# Side-chain changes in a minibinder against a VOC family protein

The target is a VOC family protein from Alphaproteobacteria.

Target sequence: MSKIYHIAVKVPDVDKAKVFYKNLFGFEELKQSKVRDHTSCHLTDGVIDLAIIQYDSEDSPEAGLSGAGPCIHHFGVEVTDLESSHKQLKEMGCEILSKPGILPIKFRSPFGVVAEISPTGYFDTKHKNG

Starting binder sequence: NRELAEMLRIRQQMRAARSDETVVELFMRFLRVQAPLLARLEANAGSATARRLLARLKEIRSRTYILHREWFGDGRDGNFGQD

Backbone model:
Amino acid sequence: MSKIYHIAVKVPDVDKAKVFYKNLFGFEELKQSKVRDHTSCHLTDGVIDLAIIQYDSEDSPEAGLSGAGPCIHHFGVEVTDLESSHKQLKEMGCEILSKPGILPIKFRSPFGVVAEISPTGYFDTKHKNG
Amino acid sequence: NRELAEMLRIRQQMRAARSDETVVELFMRFLRVQAPLLARLEANAGSATARRLLARLKEIRSRTYILHREWFGDGRDGNFGQD
């Protein structure tokens, strides 16, 4: 059975949002990084990778994929057979958003919901209690 | 363990690869070798031997995923949705 290991939330201010979640729920910060058009901070509860993403603007390439303003932007699933699942996404009418070879493989379902598939252990956050 | 050795060999081949197509093919082969081993080790996780091999699998896997990410230039710069 595939497992959800990743949730990405879009926020206006990553530094304020991460403090909010860390103080309220005690999540551990794994990493914060700036990439070309957005800043992301990865938090965890030991099971789920929670990405808090601040885009430089709503015009950033991925910012609007799940609508304008703050939202749950997408979720990620670890699959046991990446090649098979990738083929199934295409066969089931999903739009593949990621370039060839890139992980995670981001897609939009036929109903418009953005999600990702990754190989087992991709979101292995060494911060799991293990 | 034969599968762990094969996973290491594939990672070494990925380091020597010179094209996107080769890296993708080697990475898919790595995943095909990993899947049955991972399933077997998780099914026997009560065994200390299986737990030790599982820890080694996860270490090999982690470095292999990093190598793949490095090849594609941290896909966040050239790809949707690395986050």

Every structure and binding outcome here comes from computation, not measurement.

## Helix 2, helix 3 and the binder's tail

The predicted outcome of F27Y/R61K/H68A is a large loss of binding relative to the starting design, which remains the reference (the best design so far). Originally, binder F27 and H68 both lie against target L103, H68 hydrogen-bonds to the backbone of target G101, and binder R61 rests on target T120. The mutant has no reliable modelled placement. Alanine cannot make the histidine's hydrogen bond, but any of the three mutations could be responsible.

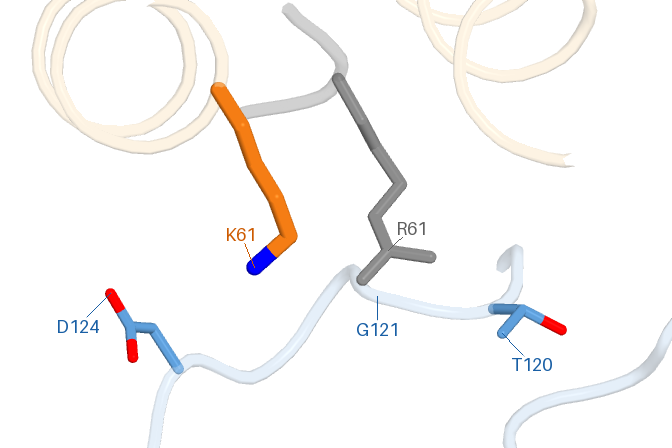
R61K beside target T120, G121 and D124, with the old side chain gray, the new one orange and target residues blue. Each close-up shows one of several predicted models, with close polar atoms joined by dashes; the description keeps to bonds found in a majority of the models.

F27W/L31I/F80L leaves the binder much weaker in the prediction. In the reference, binder F27 meets target L103, binder L31 meets target L82 and P119, and F80, in the binder's tail loop, meets target E62, L97 and K106. The mutant cannot be placed with confidence. All three side chains stay hydrophobic, which suggests that shape matters too.

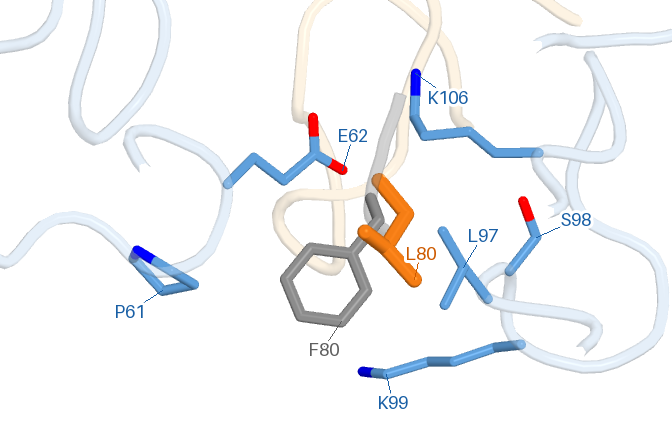
F80L with target E62, L97 and K106.

The L31F/R76N/Q82W mutant shows reduced predicted binding. Binder F31 keeps the leucine's partners and adds target L103. In the tail, N76 trades a faint contact with target R36 for contact with H38 and hydrogen bonds to Y55 and K106, while W82 leaves the fringe of target L103 and P104 for P100. However, the binder moves, and its F27, F72 and F80 lose target L103, G101 and E62, respectively. New contacts need not repay the ones they replace.

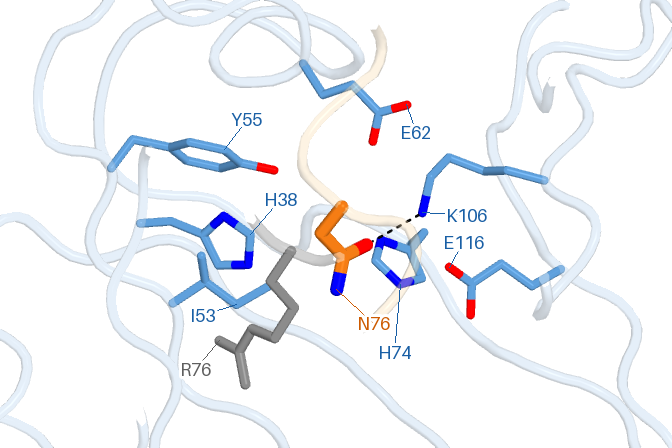
R76N near target H38, Y55 and K106, with the old binder overlaid on the new pose.

## The end of helix 3 and the loop beyond

G78A is expected to put the binder on par with the reference, and it is not kept. The glycine's backbone hydrogen bond to target K99 gives way to a light touch between alanine and target R36, and binder F80 loses target K106. Neither lost contact appears essential.

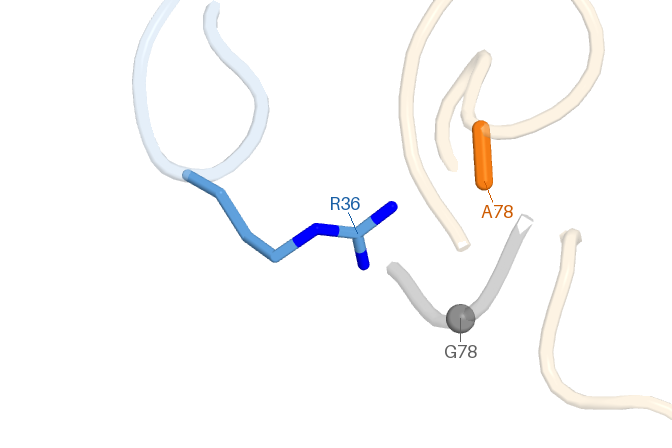
G78A near target R36, with the old binder overlaid on the new pose.

For Q34L/R69E/R76M, the prediction is a loss in affinity. Binder position 34, on helix 2, has no lasting target contact as either residue. Position 69, on helix 3, goes from grazing target Y122 to grazing target K31, and M76 settles against target H42 as the binder repositions. Replacing two arginines makes the binder more negative, but the contacts do not explain the loss.

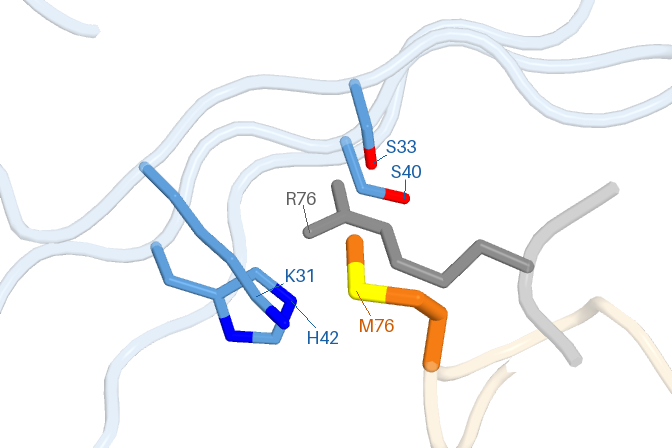
R76M near target S40 and H42, with the old binder overlaid on the new pose.

F72Q gives a better predicted binder and becomes the reference. On helix 3, the phenylalanine lay against G101 and I102 in a target loop. Glutamine keeps the I102 contact and hydrogen-bonds to the backbone of target L103. Loops often expose backbone groups that an amide can pair with and a phenyl ring cannot, which probably explains the gain. The binder also shifts: its V24 and W71 now cover target G101, while its F80 leaves target L97 and K106.

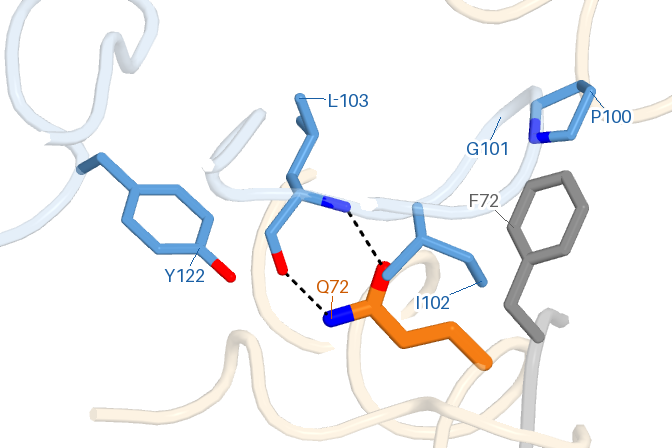
F72Q beside target G101, I102 and L103.

The computed outcome of F80Y is no real change in binding, so it is set aside. The binder's placement changes, but neither ring holds a persistent target contact, and the added hydroxyl apparently finds no partner.

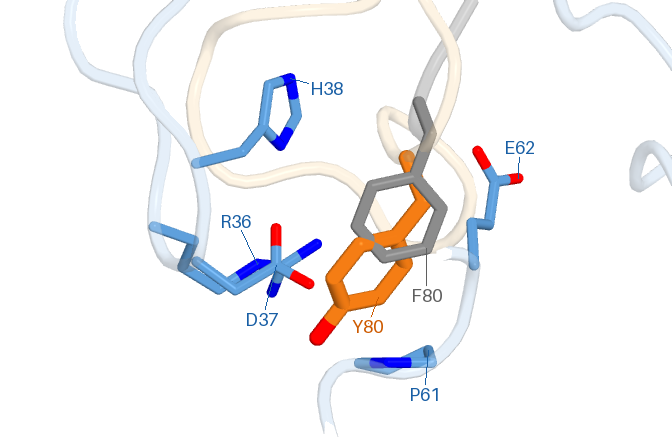
F80Y with target R36, H38 and E62.

R61K/R69G/Q72A leaves a far weaker binder in the model, with no trustworthy placement. In the reference, binder R61 contacts target T120, binder R69 lies along target Y122 and hydrogen-bonds to its backbone, and binder Q72 holds target I102 and L103. Glycine and alanine cannot supply those side-chain hydrogen bonds, and glycine may also loosen helix 3. The individual effects cannot be separated.

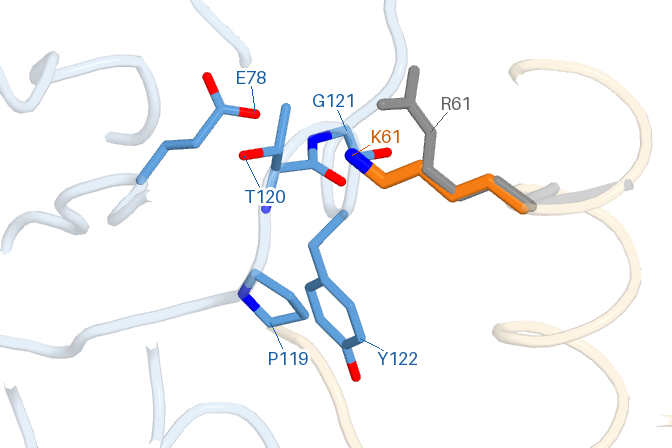
R61K near target P119, T120 and G121, with the mutant overlaid on the earlier pose.

The R69D/D77E/F80P mutant shows sharply reduced predicted binding, and its position on the target is uncertain. Aspartate is probably too short to cover target Y122 as binder R69 does. E77 lengthens a tail residue that contacted target K99, and P80 constrains the backbone where phenylalanine had no firm partner. Each could contribute.

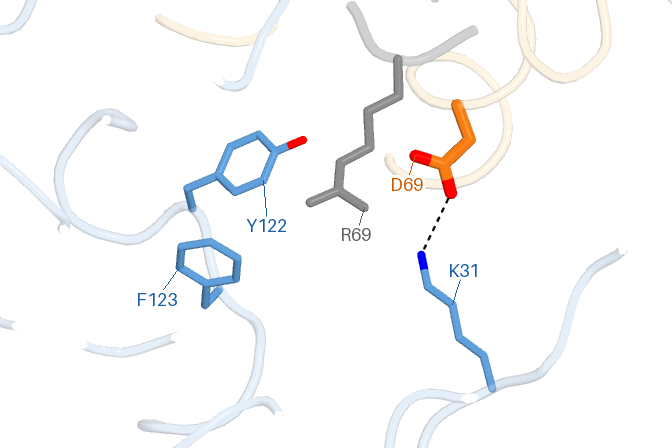
R69D beside target K31, Y122 and F123.

## The helix 2 face and the tail

V24A/D77R/F80S presumably makes the binder inferior to the reference. On helix 2, valine sat against target G101, which alanine scarcely reaches. Binder position 77 moves from target K99 to I102, and the previously unengaged position 80 only skims target E62, I102 and L103. Poorer coverage of the target's glycine is one plausible cost, though the tail changes too.

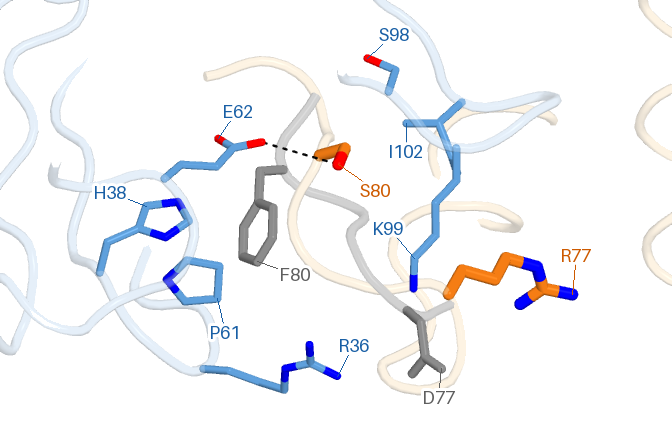
F80S and D77R with target E62, K99 and I102.

V24L/L31Y/R76K carries a predicted loss in affinity. Binder L24, though larger than valine, only brushes target G101, and position 76 stays unengaged. Y31 adds target L103 to the leucine's L82 and P119. The binder shifts, bringing its A35 and L38 onto target D81 and T80, but its F27 loses target L103. The same loss accompanied L31F, suggesting that a ring at 31 competes with F27.

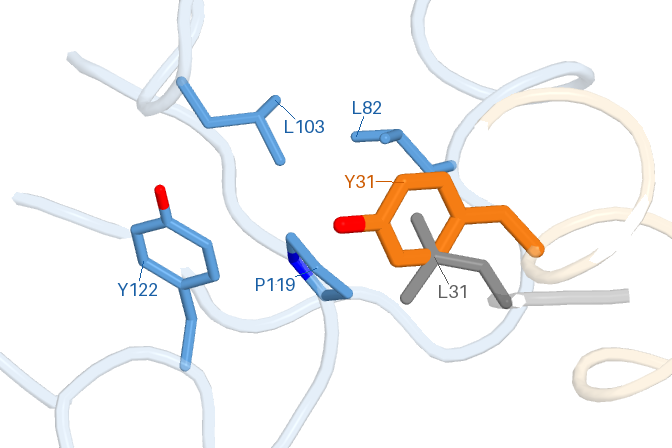
L31Y among target L82, L103, P119 and Y122.

R76D makes no appreciable difference to predicted binding and is not adopted. Where arginine had no stable partner, aspartate forms a salt bridge and a backbone hydrogen bond with target K31 as the binder resettles. An exposed charge pair on a flexible loop may barely repay the cost of shedding water and becoming ordered.

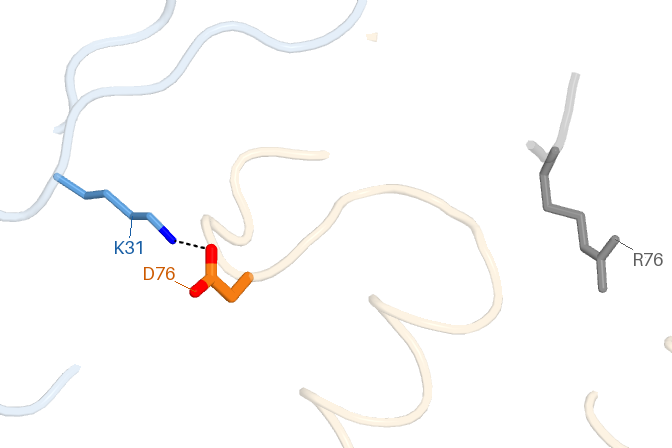
R76D beside target K31, with the old binder overlaid on the new pose.

## Helix 3 and the surrounding contacts

The predicted outcome of A35Q/R69M/R76D is a gain in binding, and this mutant becomes the reference. On helix 2, alanine hardly reached target T80, whereas Q35 rests on target D81. M69 gives up the arginine's backbone hydrogen bond but extends along the target helix over Y122, T125 and K126. A flexible, uncharged chain plausibly suits that ring, methyl group and lysine stem.

Binder D76 makes a backbone hydrogen bond with target K126, and target T125 gains a hydrogen bond from binder S62 and contact with binder Y65. Since R76D alone was neutral, the other mutations probably matter, separately or in combination with it.

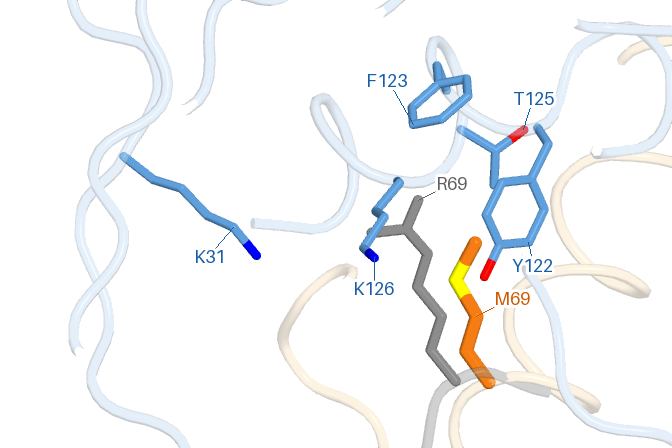
R69M against target Y122, T125 and K126.

Q72M leaves the binder weaker by prediction. Methionine touches target G101 and I102, as the original phenylalanine did, and loses the hydrogen bond to the L103 backbone. As the binder shifts, its G75 takes up a backbone bond with target L103, but its S62 loses target T125 and its D76 comes near the like-charged target E116. Glutamine and methionine are similar in size, so this comparison points to the amide as the useful feature.

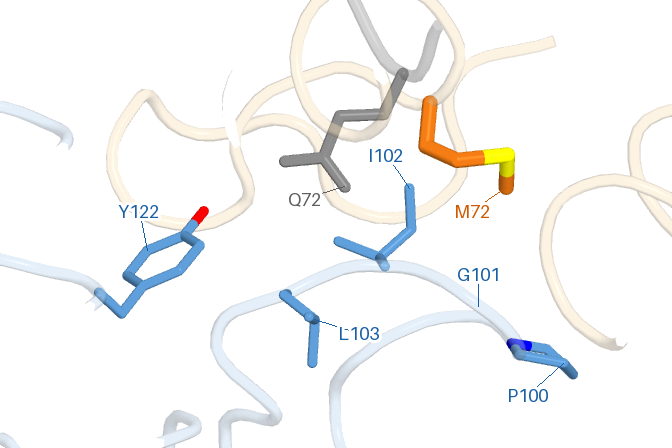
Q72M beside target G101, I102 and L103.

The G75A/F80H/G81L mutant shows essentially unchanged predicted binding and is not carried forward. At the end of helix 3, position 75 swaps a slight contact with target V35 for slight ones with K31 and K126. Binder H80 contacts target E62, as F80 does in this reference. Position 81 goes from grazing target K99 to resting on E62, with a backbone hydrogen bond. These tail contacts seem to add little overall.

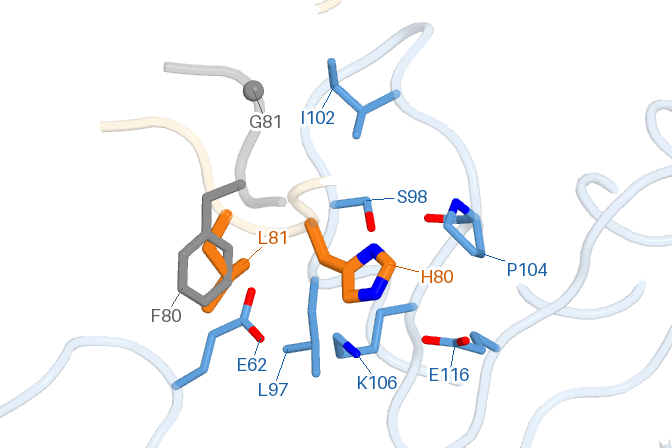
F80H and G81L near target E62, L97 and K106.

L31K/D74N/Q82A is predicted to make the binder far inferior to the reference, with no dependable placement. K31 puts a charge where leucine met the nonpolar target L82 and P119. N74 removes a salt bridge from helix 3 to target K126, and A82 shortens a residue that only brushed target R36 and K99. Burying a charge is a likely penalty, although the lost salt bridge may also count.

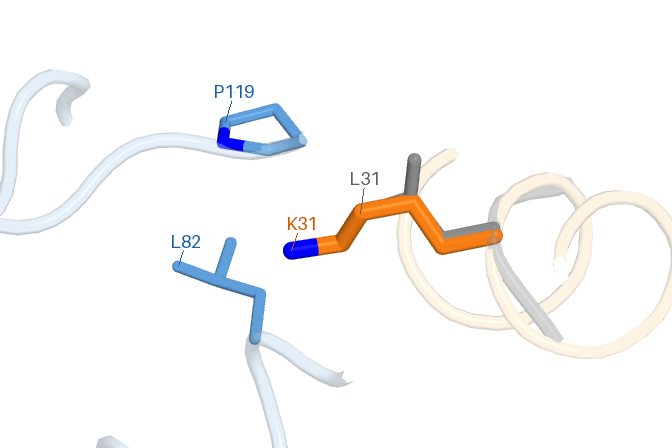
L31K near target L82 and P119, with the mutant overlaid on the earlier pose.

For R61S/D76E/F80W, the prediction is a gain in affinity, making it the reference. Binder S61 and E76 have no lasting target contacts, giving up the hydrogen bonds their predecessors made with target T120 and K126. W80 only skims target R36 and E62, where phenylalanine rested on E62.

The gain may therefore come from the binder's repositioning. Its Q35 now hydrogen-bonds to the backbone of target L82, and its Q82 contacts target P104 and makes a backbone hydrogen bond with K126, although its S62 loses target T125. No single mutation can be credited, but arginine at 61 is evidently dispensable here.

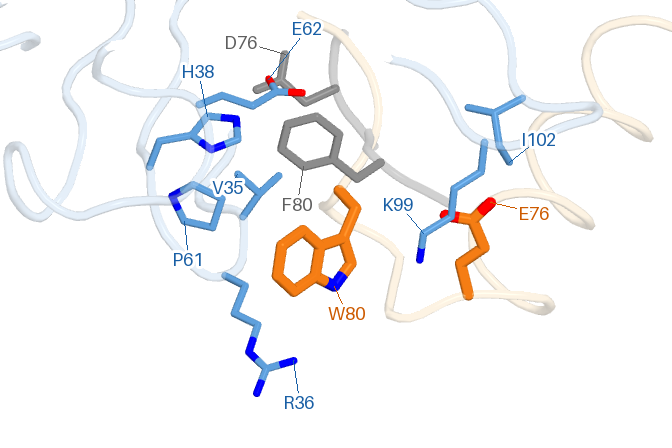
F80W and D76E with target R36, E62 and K99.

## The complex as a whole

This last reference is the best design overall. It carries A35Q/R61S/R69M/F72Q/R76E/F80W, has a confidently modelled interface, and is predicted to bind far better than the start.

Final binder sequence: NRELAEMLRIRQQMRAARSDETVVELFMRFLRVQQPLLARLEANAGSATARRLLARLKEISSRTYILHMEWQGDGEDGNWGQD

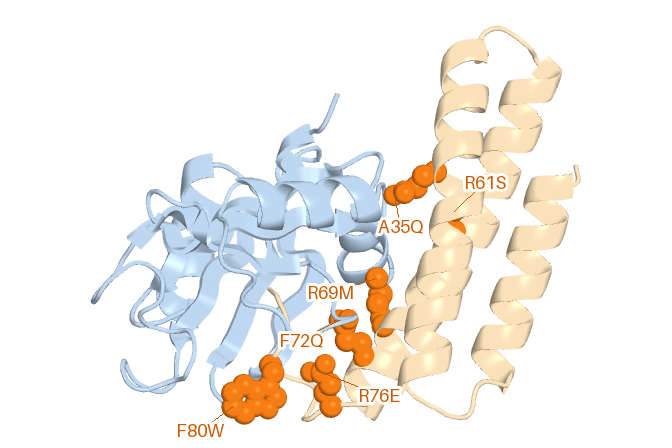
The whole final complex, with the target pale blue, the binder pale orange and side chains that differ from the start as orange spheres.

## What the predictions favor on this target

At the target's G101–L103 loop, the predictions favor nonpolar cover combined with hydrogen bonds to the backbone. Binder V24, F27 and W71 supply the cover, while H68 and Q72 supply the bonds. Position 72 has the clearest evidence, since glutamine beats both phenylalanine and methionine in single-mutation comparisons.

Around target L82 and P119, they favor leucine at binder 31. Isoleucine, aromatic rings and lysine there all appear in losing mutants, though always with other mutations. Nearby, binder Q35 reaches target D81 and L82, and binder M28 and R32 meet target E83 through nonpolar contact and a salt bridge.

From target P119 to K126, they favor broad coverage by binder Y65, I66 and M69, with Y65 also bonding to the backbone of target T120. Acidic residues and glycine at 69 occur only in losing combinations.

In the tail, binder D83 keeps its hydrogen bonds to target H6, H38, S40 and H74, but its importance is untested. Positions 76, 78 and 80 each accept a single substitution with little predicted effect. The predictions argue against chasing extra tail contacts at the expense of the two helices, and against crowding binder F27 off target L103.